The surface this binder covered had three parts: an exposed strand available for backbone pairing, a largely hydrophobic helix face, and loops mixing nonpolar and charged side chains. It belonged to 2-C-methyl-D-erythritol 4-phosphate cytidylyltransferase from Mycobacteriaceae. All structures and binding outcomes here were estimated by computation, and none was measured.

Target sequence: MNVTAILPLPADLDPRPEAVFTPVAGMSPLSRILEGLRPCAEVVVVTAWELMPSVRAALPDRAGEIAAGQGFSLKLVAAEPAAGRAQCVAAALAEIDRDAPVLLHDIEWPVVPPNLVDRIRDALTEGASAAWPTLPVTDSVKAVDAAGSVTATVDRAMLRSVQYPRGYAAGTLTTLLAEDTDGTFDDLALTLSAGLRPTLVEGDAEAVTVELPRDSGYLSAVLQSAQNPPGR

Starting minibinder, 85 residues: SPEERLAGAMEYVRRVERLSDDVLAVYVELRGERMRFLVVLDEDGELELPIERRPQPLRVLLEAARYIMRYADEVREAIREGARR

This is the structural model for those sequences.
Amino acid sequence: MNVTAILPLPADLDPRPEAVFTPVAGMSPLSRILEGLRPCAEVVVVTAWELMPSVRAALPDRAGEIAAGQGFSLKLVAAEPAAGRAQCVAAALAEIDRDAPVLLHDIEWPVVPPNLVDRIRDALTEGASAAWPTLPVTDSVKAVDAAGSVTATVDRAMLRSVQYPRGYAAGTLTTLLAEDTDGTFDDLALTLSAGLRPTLVEGDAEAVTVELPRDSGYLSAVLQSAQNPPGR
Amino acid sequence: SPEERLAGAMEYVRRVERLSDDVLAVYVELRGERMRFLVVLDEDGELELPIERRPQPLRVLLEAARYIMRYADEVREAIREGARR
């Protein structure tokens, strides 16, 4: 099943917009995301009008031709001036059939493991209206008093880190978008508020969130660790 | 409101916001870290805490989650009380 990825680049990007184009460990966050999304049949980069020149200059000129030989396509879509995240997502969805499976991605998540994309696509293919990559938190801690009673505990299964990209049927994402009230399009909160319970797929420890340029050193360390795994 | 009473009972909780009949957003500030937990009451009456992980100390994240769970009965009651309205 062909999946379309949506990458919103809103006018109020945090960190500063230049950080999106500045290499960290040899690739910009934008370029790294586009490489990780190559398993998708199509990637729609949707950006506030003001950012269009910078985004177009950063995209490969021939990406559509190269990807067409492999079934990959890259589109750049302009949203209105000063468009926030919700407006960007809306502009992308206007070009996508309601029944189509989509991946929503986020620029603050610069590493997209290809096998993660595959797991989300598989869940959507099997009929999920929403699919989220999750990791359990690695530590479980119990509090036990002197009488042996459990006083407080957090089970790893109870506490889950929800990552990006996240899978949705396009119509489901459109419905969630209609419920957004402040333009941020917090899809995690909106999905849960709608009473939906997404299919959970196994996440990936390399899929980290960062605030750039502030977290450039952290991101570099994560990428170096993935290239040279410890204990081998 | 049940949300305001819950926040008032919990020292490290800055705000509680109702998102739906079975979901609260609980905002915690602890050891200089600001965190949001989406606390979901499932069909079995158990609490689930989905989070968007940020670069922060894992021990602080777990301490905040444990803190919320010390008030699990109060959290469940706040969710149920608001839903009955």
């Amino acid at each position: 099943m062909n999946v379309t990825a949506i990458l919103p680049l809103p006018a109020d990007l945090d960190p500063r917009p230049e950080a999106v184009f500045t290499p960290v460990a040899g690739m910009s966050p934008l370029s790294r995301i586009l490489e990780g999304l190559r398993p998708c049949a199509e990637v729609v980069v949707v950006t506030a009008w003001e950012l269009m020149p910078s985004v177009r200059a950063a995209l490969p000129d021939r990406a559509g031709e190269i990807a067409a030989g492999q079934g990959f396509s890259l589109k750049l879509v302009a949203a209105e001036p000063a468009a926030g995240r919700a407006q960007c997502v809306a502009a992308a969805l206007a070009e996508i059939d309601r029944d189509a499976p989509v991946l929503l991605h986020d620029i603050e998540w610069p590493v997209v493991p290809p096998n993660l994309v595959d797991r989300i696509r598989d869940a959507l293919t099997e009929g999920a209206s929403a699919a989220w990559p999750t990791l359990p938190v690695t530590d479980s801690v119990k509090a036990v008093d002197a009488a042996g009673s459990v006083t407080a505990t957090v089970d790893r299964a109870m506490l889950r880190s929800v990552q990006y990209p996240r899978g949705y049927a396009a119509g489901t994402l459109t419905t969630l978008l209609a419920e957004d009230t402040d333009g941020t399009f917090d899809d995690l909160a909106l999905t849960l508020s709608a009473g939906l319970r997404p299919t959970l797929v196994e996440g990936d420890a390399e899929a980290v969130t960062v605030e750039l340029p502030r977290d450039s050193g952290y991101l570099s360390a994560v990428l170096q660790s993935a290239q040279n795994p410890p204990g081998r | 409101s049940p949300e305001e009473r819950l926040a008032g009972a919990m020292e490290y909780v800055r705000r509680v916001e109702r998102l739906s009949d079975d979901v609260l957003a609980v905002y915690v500030e602890l050891r200089g870290e600001r965190m949001r937990f989406l606390v979901v009451l499932d069909e079995d009456g158990e609490l689930e805490l989905p989070i968007e992980r940020r670069p922060q100390p894992l021990r602080v994240l777990l301490e905040a989650a444990r803190y919320i769970m010390r008030y699990a009965d109060e959290v469940r009651e706040a969710i149920r009380e608001g839903a009955r309205r």

In the starting model, binder L49 and I51 paired the fourth strand with the target backbone from M158 to V162. Binder L19, V23 and L38 covered the target helix around A189 and L192, while the binder's second helix lay over target V137, V154 and L159. Binder D22, R36 and E52 formed salt bridges with target R197, D186 and R166, respectively. Each trial was compared with the parent sequence, meaning the best design up to that point.

Trial 1. After R to F at position 54, the binder was predicted to bind far more loosely. This loop arginine had only grazed target T209, yet the variant could not be placed with confidence. So faint a contact did not explain the loss. The swap was dropped.

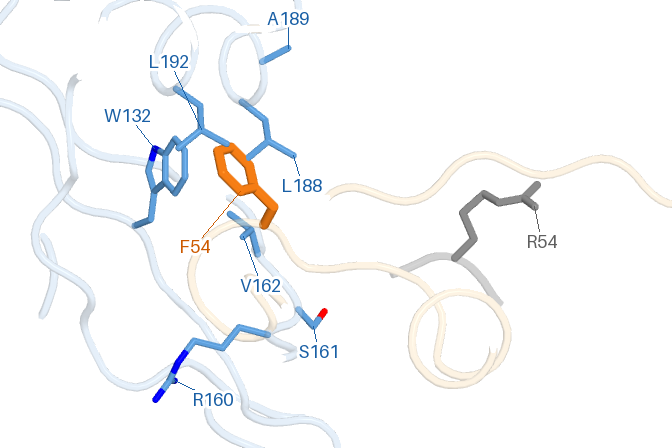
R to F at position 54, laid onto the parent's pose, with the old side chain gray, the new one orange, and target residues including R160, V162 and L188 blue. These views use one predicted model apiece and draw its polar contacts as dashes; the text goes by what most predictions agree on, which may be fewer bonds.

Trial 2 tested F to V at position 37. Predicted verdict: neutral. On the third strand, F37 had brushed target L159, whereas valine kept no steady contact. Binder L19 also lost its packing on target A189, and binder L38 on target L192, at no evident cost. The parent sequence stayed.

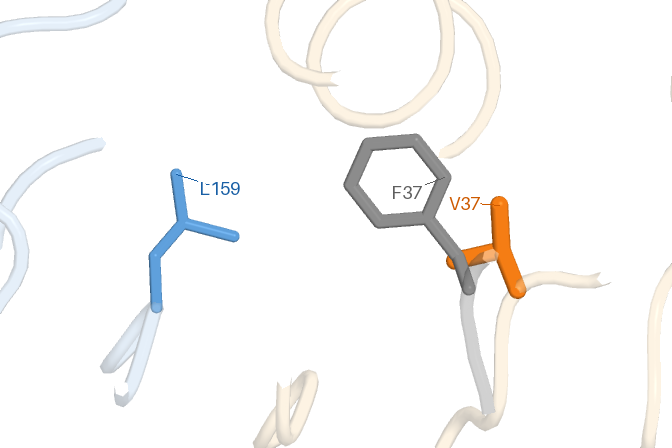
F to V at position 37, beside target L159.

Trial 3. Should the binder carry L to A at position 19 and M to D at position 69, its affinity was expected to fall sharply. First-strand L19 had rested on target A189 and S193, and M69, in the second helix, on target M158. The variant had no reliable pose. Either shrinking one hydrophobic side chain or charging the other could have been responsible, and neither swap was kept.

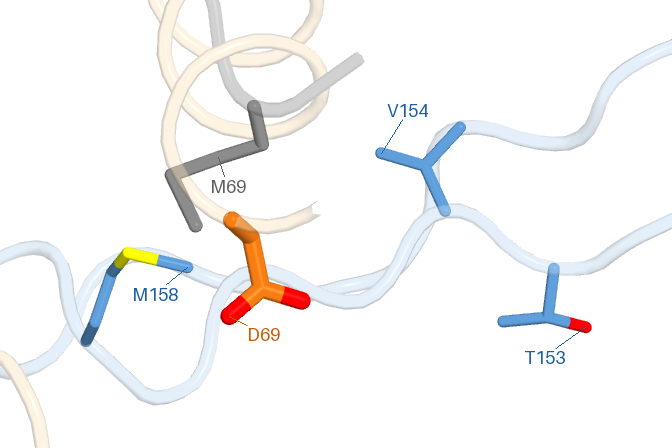
M to D at position 69, with target T153, V154 and M158.

Trial 4. After S to H at position 20 and E to V at position 52, modelled binding was looser. On the first strand, histidine kept serine's contact with target S193 and added G195. On the fourth, valine gave up the salt bridge to target R166 and only skimmed that residue, W109, V162 and L188. Binder R66 also came off target V154. The missing charge pair was a plausible cause, though not isolated, and both swaps were discarded.

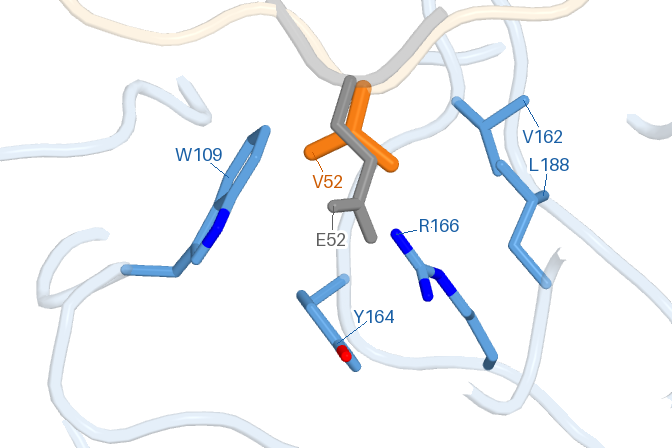
E to V at position 52, among target W109, V162, R166 and L188.

Trial 5 combined E to G at position 48 with L to K at position 49. Predicted verdict: loss. E48 had lightly touched target M158, while L49 had bonded to the M158 backbone and packed against target L159. The variant's placement was uncertain. Glycine may have loosened the pairing strand, or lysine may have suited the nonpolar contact poorly. The parent sequence stood.

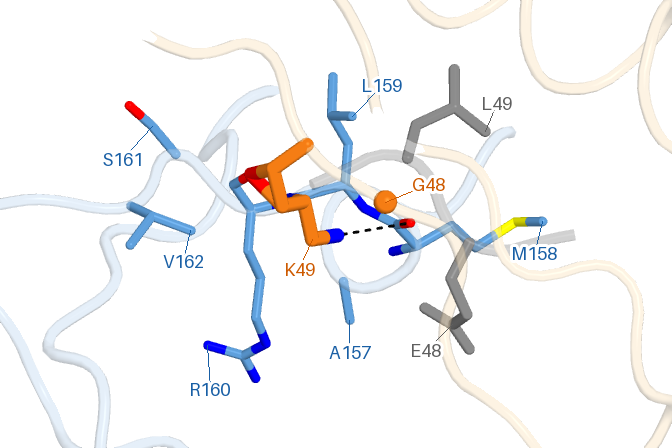
E to G at position 48 and L to K at position 49, along target A157 to V162.

Trial 6. With S to T at position 20 and E to L at position 52, affinity was expected to drop steeply. S20 had sat against target S193 and E52 had paired with target R166, but no dependable pose emerged for the variant. Leucine, like valine, cannot form a salt bridge, although threonine may have shared the blame. Neither was retained.

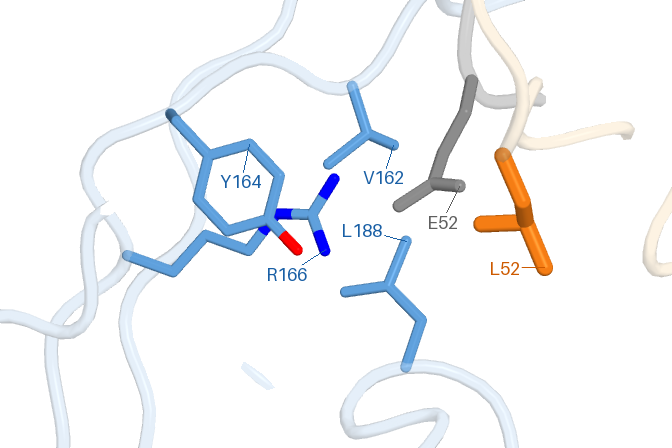
E to L at position 52, near target V162, Y164, R166 and L188.

Trial 7. After I to S at position 51 and L to H at position 62, predicted binding was much weaker. I51 had packed on target L159 while its backbone bonded to R160 and V162, and helical L62 had covered target V137. With both made more polar, the model found no convincing placement, which suggested that at least one site needed hydrophobic bulk. The pair was set aside.

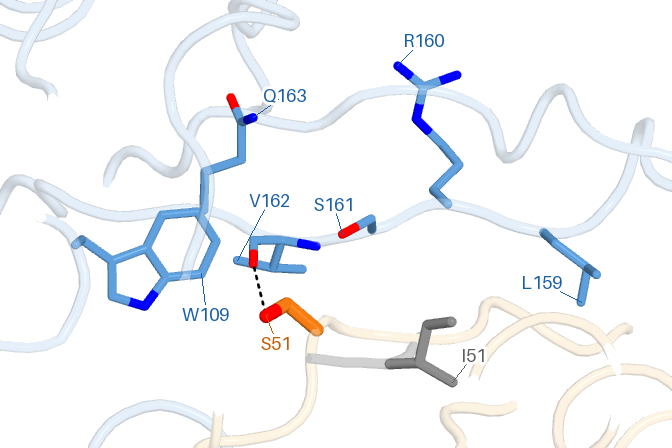
I to S at position 51, with target W109 and L159 to Q163.

Trial 8 tested L to K at position 38. Predicted verdict: large loss. From the third strand, L38 had nestled against target L188, A189 and L192. The lysine variant had no trustworthy pose, probably because burying a charge against that nonpolar patch was costly. Leucine stayed.

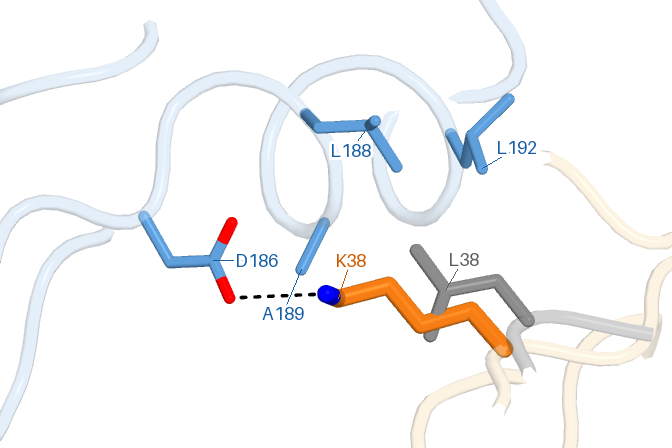
L to K at position 38, facing target D186, L188, A189 and L192.

Trial 9. Should the binder carry L to E at position 41 and M to Y at position 69, its affinity was predicted to fall. Third-strand L41 had just reached target R197, and glutamate made no lasting contact despite its complementary charge. Tyrosine only grazed target M158, where methionine had packed. Either change could have contributed, and both were dropped.

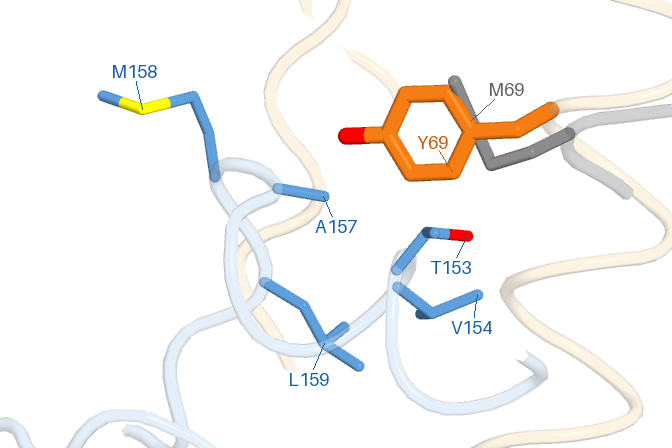
M to Y at position 69, near target V154, A157, M158 and L159.

Trial 10. After L to V at position 47 and E to G at position 52, the binder was computed to bind more loosely. Fourth-strand position 47 brushed target M158 either way, but glycine lost the bridge to target R166. The pose shifted: binder L49 and I51 lost backbone bonds to target M158 and R160, and I51 left target L159, while binder L62 gained target V141. A flexible glycine may have unsettled the strand pairing. The parent sequence was unchanged.

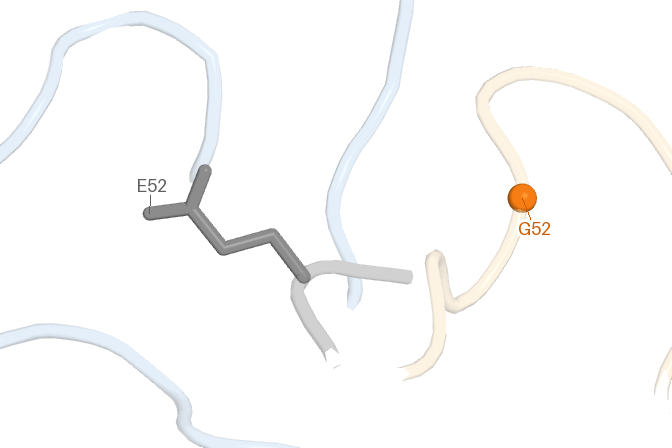
E to G at position 52, with the parent binder laid onto the new pose.

Trial 11 tested R to Q at position 53. Predicted verdict: neutral. The loop arginine had made glancing contacts with target W109, S161 and T209. Glutamine packed against S161 and hydrogen-bonded to it, perhaps only repaying the cost of shedding water. The swap was not carried forward.

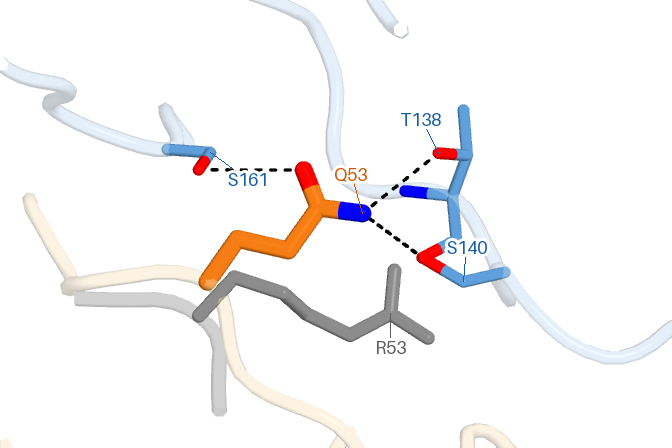
R to Q at position 53, with target T138, S140 and S161.

Trial 12. With L to F at position 19 and E to R at position 52, affinity was expected to fall a long way. The parent's contacts, L19 on target A189 and S193 and E52 with target R166, gave way to an uncertain pose. Arginine would have put like charges together, and the ring may have crowded the target helix. The effects could not be separated, and both swaps were rejected.

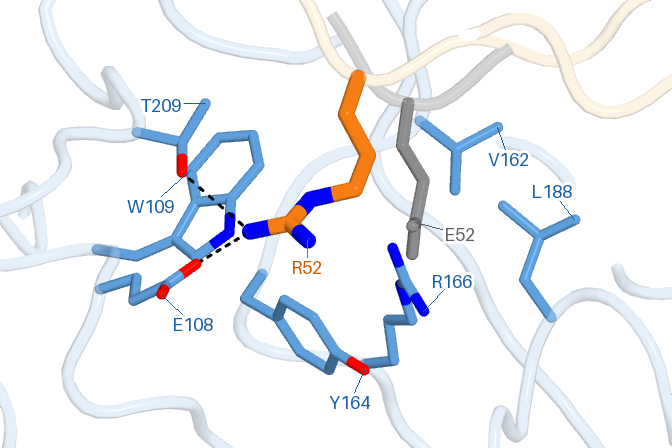
E to R at position 52, among target residues including E108, W109, Y164 and R166.

Trial 13. After E to F at position 48, the binder was predicted to bind tighter. Where glutamate had hardly met target M158, phenylalanine packed on target R160 and L200. A ring can lie against both leucine and the hydrocarbon stem of arginine, which apparently outweighed the loss of binder R66 packing on target V154. F48 entered the parent sequence.

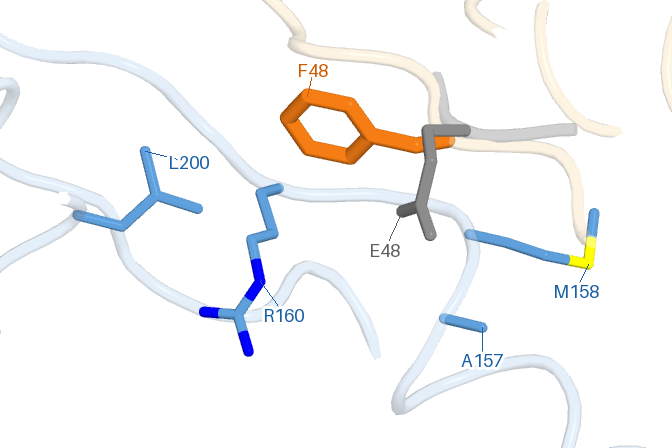
E to F at position 48, with target A157, M158, R160 and L200.

Trial 14 tested P to F at position 50. Predicted verdict: gain. This fourth-strand proline had only skirted target R160, V162, L188 and L192. Phenylalanine settled on R160, V162 and L200, while binder F48 gave up R160 and L200 and binder L38 lost target A189. Binder F37 and L61 gained packing on target L159 and V137, respectively. The ring probably filled spare space, and removing proline may also have regularized the strand. F50 was carried forward.

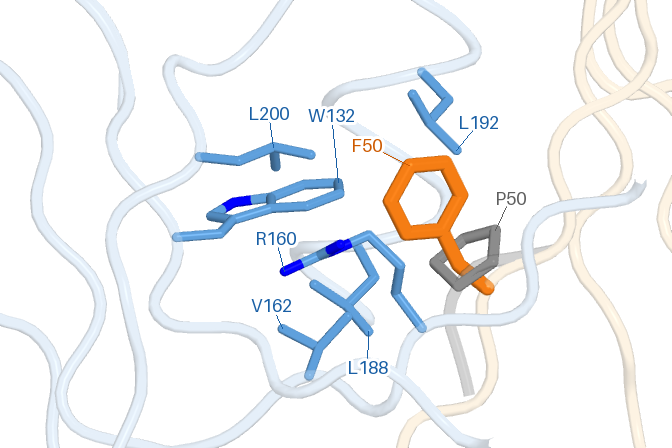
P to F at position 50, among target W132, R160, V162, L188, L192 and L200.

Trial 15. Should the binder carry L to I at position 62, its affinity was expected to hold steady. Both isomers packed on target V137 and D139, suggesting that either branching pattern fitted. New contacts from binder R53 to target W109 and binder A65 to target L159 brought no clear benefit. The parent sequence kept leucine.

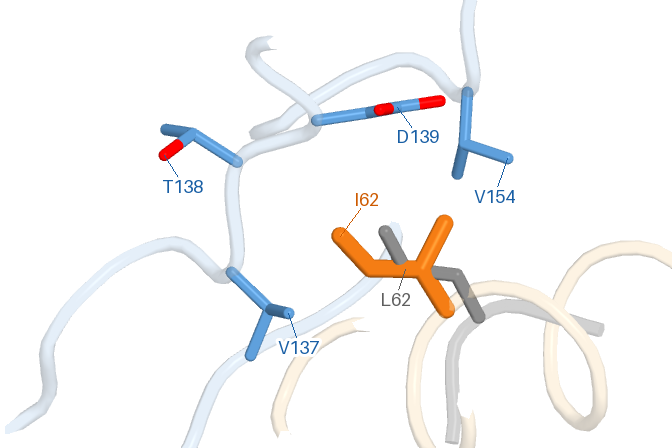
L to I at position 62, beside target V137, T138, D139 and V154.

Trial 16. After V to A at position 23 and L to V at position 61, modelled binding was tighter. On the second strand, alanine kept valine's contact with target L192. In the second helix, L61 had packed on target V137, whereas valine merely brushed V137 and L159. Binder L19, R53 and A65 gained packing on target L192, W109 and L159, respectively. Smaller side chains may have let their neighbors settle, but the R53 and A65 contacts had also appeared in trial 15 without benefit. Neither swap could be credited alone, and both were kept.

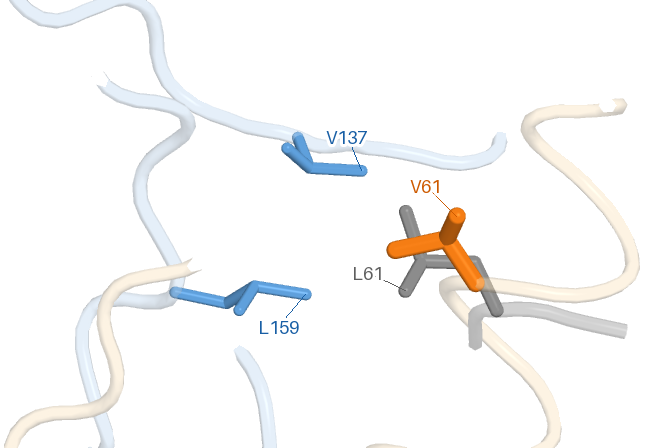
L to V at position 61, with target V137 and L159.

The best design overall carried A23, F48, F50 and V61. It had a confidently modelled interface and was predicted to bind far better than the start.

Final sequence: SPEERLAGAMEYVRRVERLSDDALAVYVELRGERMRFLVVLDEDGELFLFIERRPQPLRVVLEAARYIMRYADEVREAIREGARR

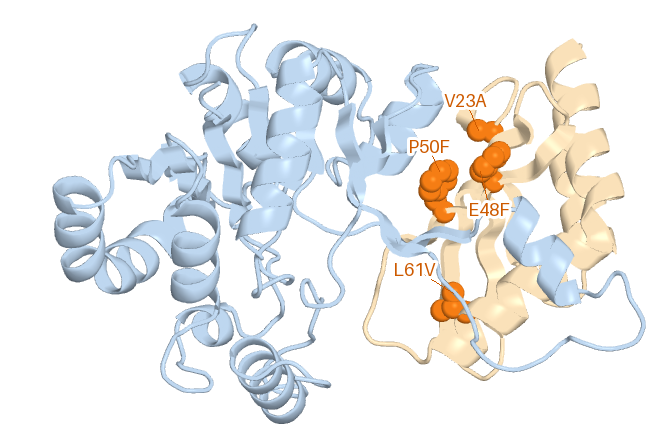
The whole final complex, with the target pale blue, the binder pale orange, and side chains that differ from the start as orange spheres.

The predictions favored a binder whose backbone at positions 49, 51 and 53 paired with target R160 and V162, with hydrophobic side chains at 49 and 51. Phenylalanine helped at both 48 and 50, although F50 ended up holding the patch of target R160, V162 and L200. The target helix around L192 was best covered by nonpolar binder residues: leucines at 19 and 38, supported by A23 and V40. Binder F37 and A65 covered target L159, and position 62 accepted leucine or isoleucine against target V137. Smaller residues at 23 and 61 were favored as a pair.

Around that core, the favored design set binder D22, R36, E52 and R66 against target R197, D186, R166 and D139, respectively. Every variant lacking E52 was predicted to bind worse, though each carried a second swap. The clearest things to avoid were lysine at 38 and phenylalanine at 54. On the weaker evidence of paired swaps, the predictions also disfavored glycine in the pairing strand, polar residues at 49, 51 or 62, and replacing L19 or M69.